Scientist: The target is a DUF317 domain-containing protein, with the sequence: MNWASWTTSGVYAGAGGVRTEEVGILAGDLTVHTTWSDGQASVAVQYSGSSDWFTLAGSPVPCPSEEESRAFHQSVVEAVRAGDGATVPVAGSPPEPPPPPAP

The starting nanobody is: EVQLVESGGGLVQAGGSLRLFCAASGFTFSSYSMAWLRQAPGKRREWVAMILLVGFTGYADSVKDRFTISRDNAKNTVSLQMNSLKPEDTAIYFCAASSGGLSSSNLEFDHWGQGTQVTVSS

Backbone model:
């Protein structure tokens, strides 16, 4: 069974914060966690030091190797630092129709 | 100050079940990945099961489908349910914690318990 985890704490989200599935926008001092297993990377964030983890929107994504998951994790950290309602970085995907609007 | 205290070990017949517990204190439990490892006499310590801080679980092939790891962040505990035990499962079982990166190829832990003996008789 092949898996990896990458964790970076002290990641201050840029203006506009980051978008999560469970609670919407998080901002402030975040911890970013990426789990890689069996060709997929999943990303969660928390307020640093808290016990609750939230799913960064757009996760999981395909990720073919542990080495690529490390690079992906770093790109997520940079996206979180940029803020502006960040979601997981998406590479190489063709444009898709927008989803139905949320209520 | 940091403590990991294992319990629930003992003597059991082959085919039986045991549940191990690990109580944690002195650190922010919800920010740590937790694992069980074991060491049989004359053998190297081997990884058995892990549960990441986000709840993802992984198992060694030798225990897959027989052992289940779980954690309770409200009680600062991690447990290992061991079913269909075999004499080969006889070992000292250790609870361990990591705040850093872990992978199936790189298992480094910050904190260790003192271990609990599990003996499976045929």
């Amino acid at each position: 069974m092949n898996w990896a985890s990458w964790t970076t704490s002290g990641v201050y989200a840029g203006a506009g914060g980051v978008r999560t599935e469970e609670v919407g926008i998080l901002a402030g001092d975040l911890t970013v966690h990426t789990t890689w297993s069996d060709g997929q990377a999943s990303v969660a964030v928390q307020y640093s030091g808290s016990s609750d983890w939230f799913t960064l929107a757009g996760s999981p994504v395909p990720c073919p190797s542990e080495e690529e998951s490390r690079a992906f994790h770093q790109s997520v950290v940079e996206a979180v630092r940029a803020g502006d309602g960040a979601t997981v970085p998406v590479a190489g995907s063709p444009p898709e129709p927008p989803p139905p609007p949320a209520p | 100050e940091v403590q990991l205290v294992e319990s629930g070990g003992g003597l059991v017949q082959a085919g039986g079940s045991l549940r191990l517990f690990c109580a944690a204190s002195g650190f922010t439990f919800s920010s740590y990945s937790m694992a069980w490892l074991r060491q049989a006499p004359g053998k190297r310590r081997e990884w058995v099961a892990m549960i990441l801080l986000v709840g993802f679980t992984g198992y060694a092939d030798s225990v897959k489908d027989r052992f289940t790891i779980s954690r309770d962040n409200a009680k600062n505990t991690v447990s290992l349910q061991m079913n269909s035990l075999k004499p080969e499962d006889t070992a000292i079982y250790f609870c361990a914690a990591s705040s850093g990166g872990l992978s199936s190829s790189n298992l480094e832990f910050d904190h260790w318990g003192q271990g609990t003996q599990v003996t499976v008789s045929s």

Colleague: All structures and outcomes here are computed predictions, not experimental measurements.

Scientist: The first trial changes L to I at position 102 in CDR3, numbering sequentially along each chain. The leucine touches target W3 and hydrogen-bonds through its backbone to target S5. How does that look for binding?

Colleague: Promising: predicted binding improves, and the change stays. Isoleucine keeps the W3 contact and backbone pairing with S5, though a second bond to S5 goes and binder F56 leaves W3. Its branched side chain may favor an extended, strand-like backbone.

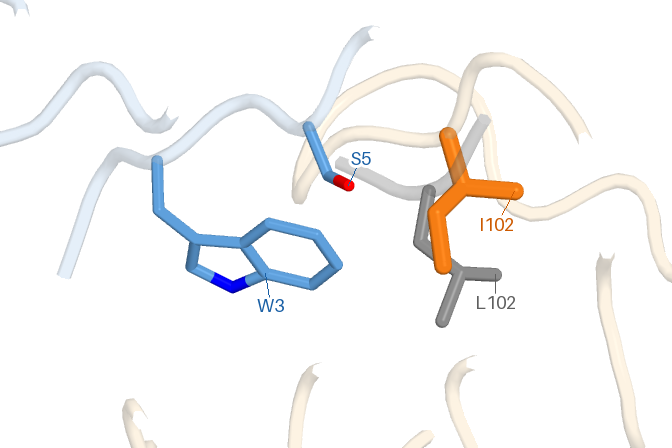
L to I at position 102, with the old side chain gray, the new one orange, and target W3 and S5 blue. These views use one predicted model apiece and draw its polar contacts as dashes; only those that persist from model to model count as bonds in the text.

Scientist: In CDR2, L53 rests against target H33 and W53, with a backbone hydrogen bond to the latter. Does L to A at position 53 hurt binding?

Colleague: No, predicted binding is essentially unchanged, so leucine stays. Alanine keeps both W53 interactions but loses H33, while binder S31 gains a hydrogen bond to target Q46, perhaps compensating.

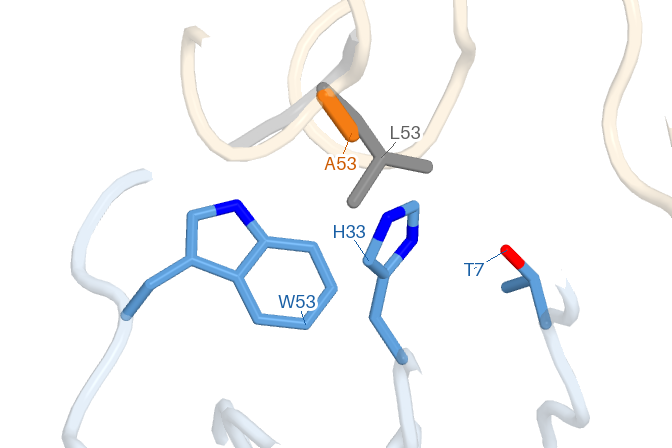
L to A at position 53, with target T7, H33 and W53.

Scientist: M50 in CDR2 contacts target W3. Does M to V at position 50 compromise binding relative to the running best?

Colleague: No, it's a large predicted improvement, and it carries forward. Valine still meets W3, which regains binder F56 and loses binder L107. Framework D61 gains a hydrogen bond to the backbone of target M1. A shorter side chain may let this end of the target settle closer.

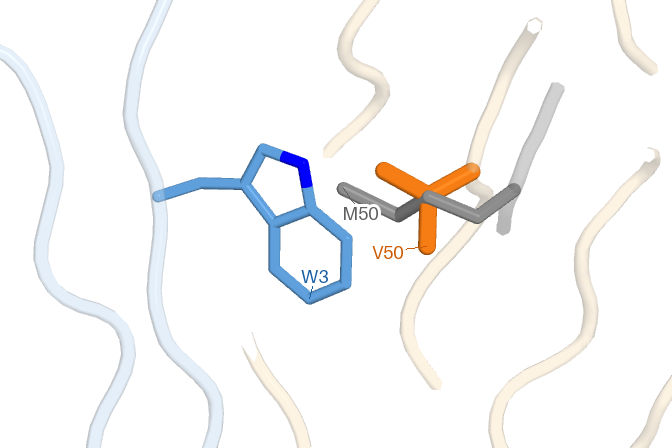
M to V at position 50, with target W3.

Scientist: S104 in CDR3 touches target W3 and makes two hydrogen bonds to its backbone. True or false: S to D at position 104 would outperform the running best.

Colleague: False, it's predicted to underperform badly. Aspartate touches target N2 and W3 but keeps only the backbone-to-backbone bond, and binder F56 and D61 lose target M1. Its negative charge sits near target E66, so repulsion is a likely cause.

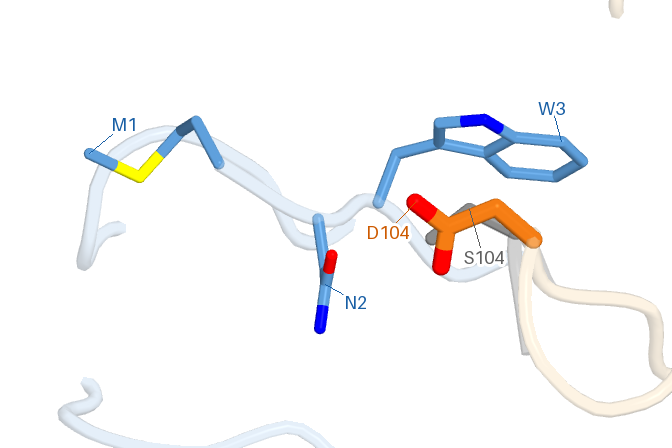
S to D at position 104, with target M1, N2 and W3.

Scientist: With V50 in place, binder L53 lies against target H33 and W53. What does L to A at position 53 do to affinity now?

Colleague: Predicted affinity increases, and alanine is kept. It gives up H33, still touches W53 and gains a backbone hydrogen bond to it, while binder S30 meets target S51. Leucine lacks that bond in this background, which may explain why the same change now helps.

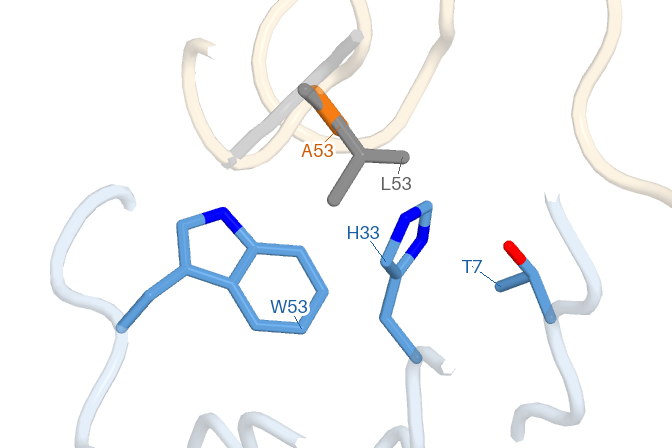
L to A at position 53, with target T7, H33 and W53.

Scientist: G100 in CDR3 only grazes target S5 and T7. How does G to Q at position 100 look?

Colleague: Poor; predicted binding deteriorates sharply. Glutamine makes no firmer contact, and binder L107 returns to target W3. The contacts don't explain the loss, though the loop may need glycine's flexibility.

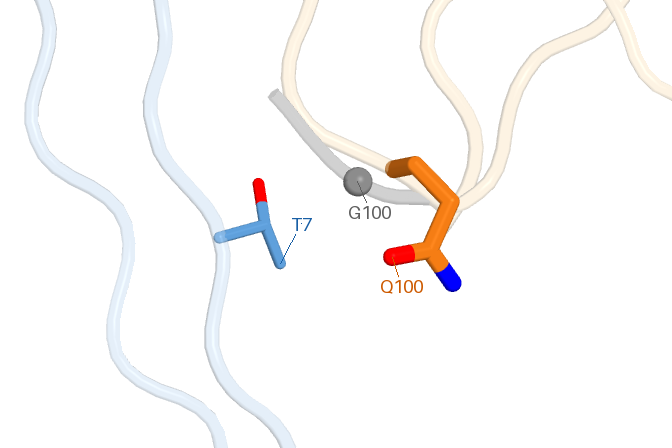
G to Q at position 100, with target T7.

Scientist: S103 in CDR3 touches target A4 and hydrogen-bonds to E66 on a target helix. Does S to Y at position 103 hurt binding?

Colleague: Yes, it hurts predicted binding greatly. Tyrosine lies against target A4, W6 and E66 but loses the hydrogen bond. The site probably suits a small polar side chain better than a bulky ring.

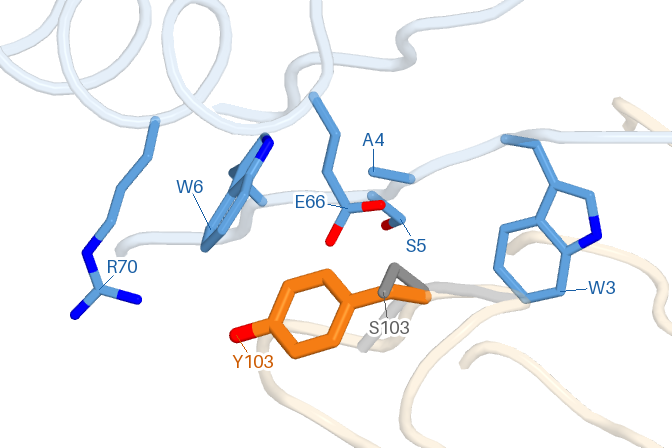
S to Y at position 103, with target residues including A4, W6 and E66.

Scientist: Binder S104 holds target W3 through contact and two hydrogen bonds. Does S to T at position 104 compromise binding?

Colleague: No, it's predicted to match the running best, which keeps serine. Threonine preserves those interactions and also touches and hydrogen-bonds to target N2, with no evident benefit.

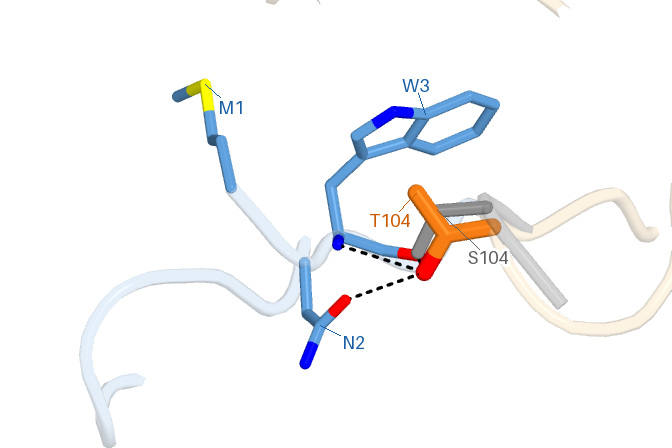
S to T at position 104, with target M1, N2 and W3.

Scientist: F56 in CDR2 spans target M1, W3, T35 and S37. True or false: F to S at position 56 would outperform the running best.

Colleague: False, it's expected to bind far worse. Serine makes no lasting target contact. Binder L52 loses target H33 and binder D61 loses target M1, although binder S30 gains a bond to the backbone of target G49. The ring's broad nonpolar surface seems important here.

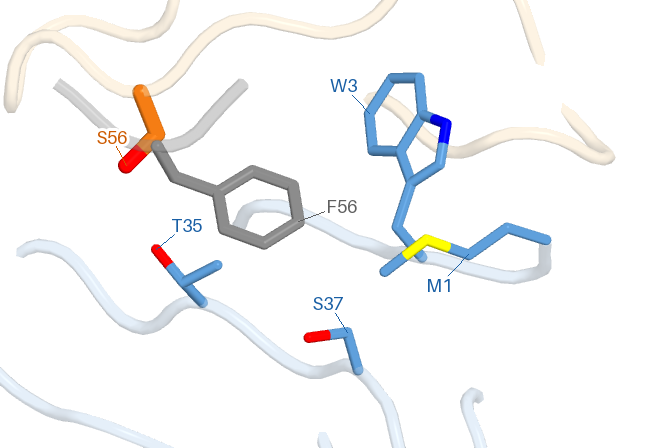
F to S at position 56, with target M1, W3, T35 and S37.

Scientist: V54 in CDR2 sits against target H33 and W53. Evaluate the effect of V to I at position 54 on affinity.

Colleague: Computed affinity decreases. Isoleucine touches the same pair, while binder D61 loses its bond to target M1. The extra carbon might shift the binder, but the local contacts give no clear explanation.

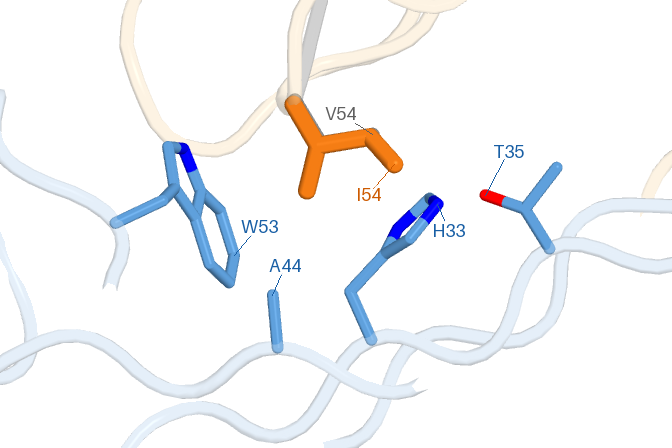
V to I at position 54, with target H33, T35, A44 and W53.

Scientist: Binder S103 still touches target A4 and bonds to target E66. How does S to T at position 103 look?

Colleague: Poor; modelled binding weakens. Threonine keeps the bond and presses against target A4, W6 and E66, while binder T28 and L107 pick up target G49 and W3, respectively. Since both larger replacements do worse despite added contacts, space here is probably tight.

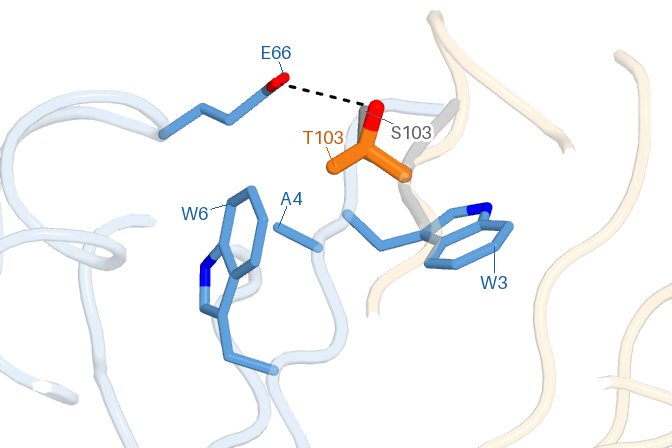
S to T at position 103, with target W3, A4, W6 and E66.

Scientist: Binder I102 contacts target W3 and pairs with the backbone of target S5. Does I to Y at position 102 hurt binding?

Colleague: Yes, predicted binding falls steeply. Tyrosine keeps both interactions and adds contact with S5, and binder L107 regains W3, so the contacts don't account for it. A compact, branched side chain may simply fit better.

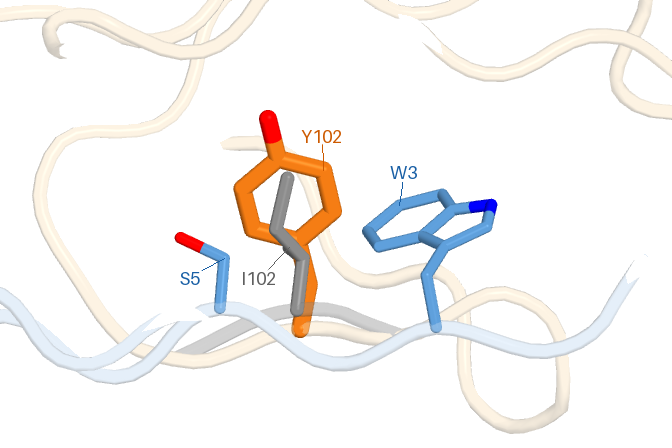
I to Y at position 102, with target W3 and S5.

Scientist: Binder S104 has its contact and two bonds with target W3. Does S to F at position 104 compromise binding relative to the running best?

Colleague: No, the predictions match, and serine stays. Phenylalanine loses the side-chain hydrogen bond but keeps the backbone pairing and touches target N2 and W3. Bulk seems tolerated, which supports charge as aspartate's problem.

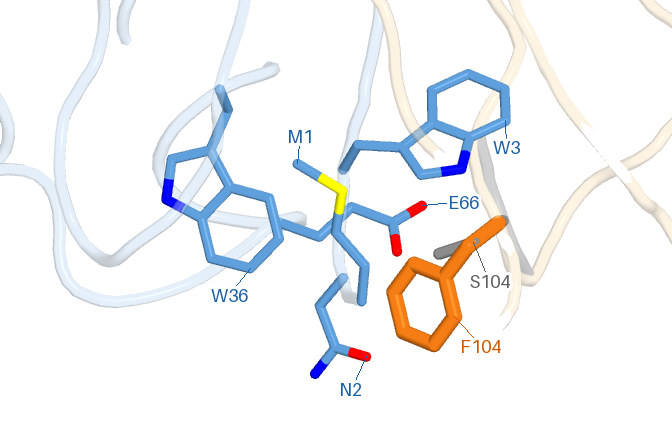
S to F at position 104, with target residues including N2, W3 and E66.

Scientist: S33 in CDR1 hardly reaches target S5 and H33. True or false: S to D at position 33 would outperform the running best.

Colleague: True, it's predicted to bind better and becomes the running best. Aspartate hydrogen-bonds to both residues, and binder G101 gains backbone pairing with target S5. The longer side chain probably bridges a gap that serine leaves open.

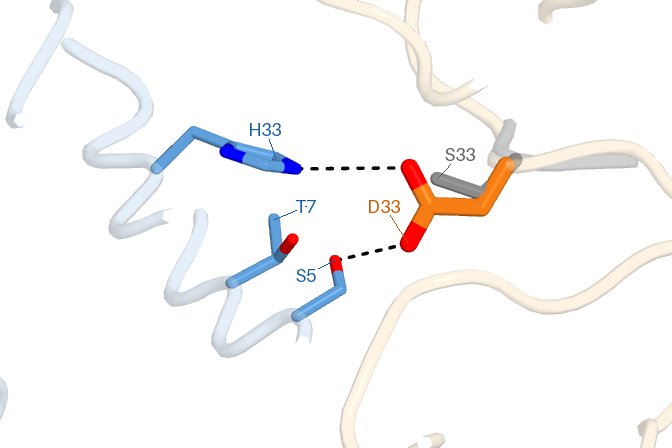
S to D at position 33, with target S5, T7 and H33.

Scientist: S99 in CDR3 just brushes target T7. How does S to F at position 99 affect affinity?

Colleague: Predicted affinity increases, and the change is kept. The ring lies across target T7 and S9, probably covering surface that serine leaves exposed.

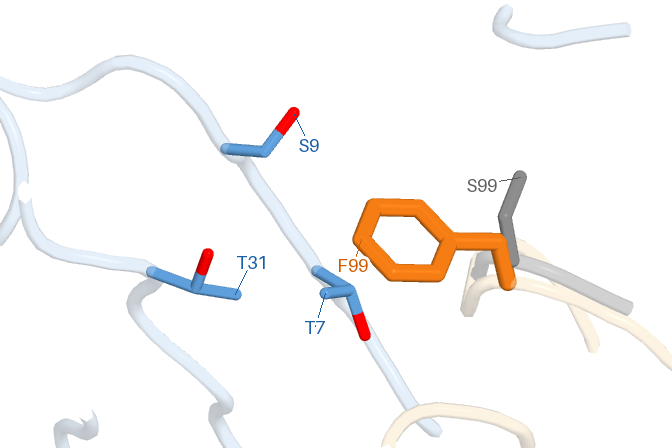
S to F at position 99, with target T7, S9 and T31.

Scientist: Binder S104 now hydrogen-bonds to target N2 as well as holding target W3. How does S to T at position 104 look here?

Colleague: Unremarkable, with predicted binding unchanged, so serine remains. Threonine keeps the same bonds and adds contact with N2, but its extra methyl apparently contributes little.

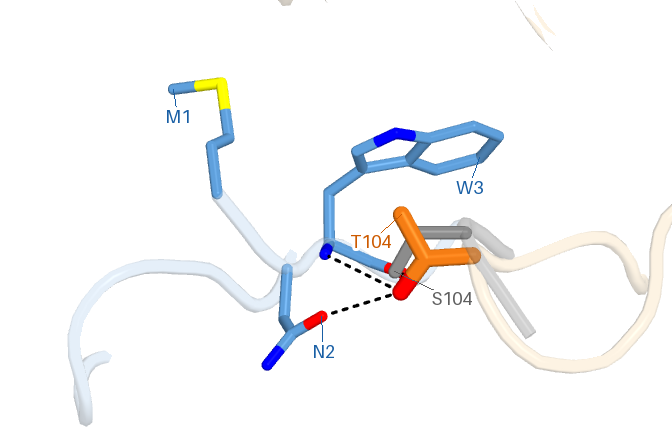
S to T at position 104, with target M1, N2 and W3.

Scientist: Which design is best overall?

Colleague: The one carrying D33, V50, A53, F99 and I102, which is predicted to bind far better than the start, with a confidently modelled interface: EVQLVESGGGLVQAGGSLRLFCAASGFTFSSYDMAWLRQAPGKRREWVAVILAVGFTGYADSVKDRFTISRDNAKNTVSLQMNSLKPEDTAIYFCAASFGGISSSNLEFDHWGQGTQVTVSS

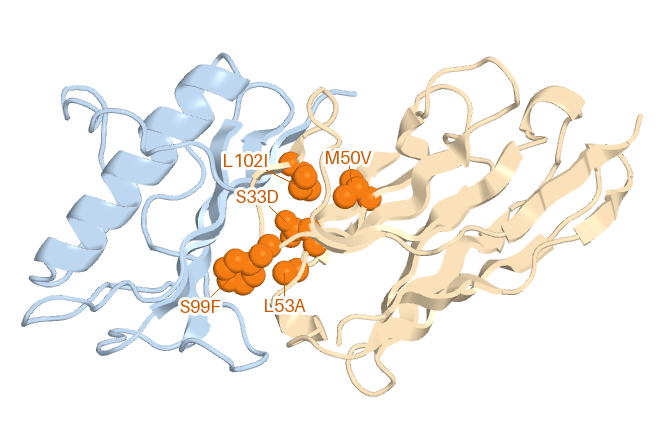
The final complex, with the target pale blue, the binder pale orange and the changed side chains as orange spheres.

Scientist: What does this target want from a binder?

Colleague: The predictions favor a CDR3 that pairs its backbone, at positions 101, 102 and 104, with the target strand holding W3 and S5. Around target W3 they favor a nonpolar cluster of binder W47, compact V50 and I102, and aromatic F56. Small binder residues A53 and V54 suit target W53, although alanine's advantage depends on the background. Binder D33 supplies hydrogen bonds to target S5 and H33, and binder F99 covers target T7 and S9.

They also favor keeping the binder's glycine at 100 and serine at 103, while 104 accepts serine, threonine or phenylalanine. They argue against a negative charge near target E66, extra bulk at binder positions 54, 100, 102 and 103, and removing the ring at 56.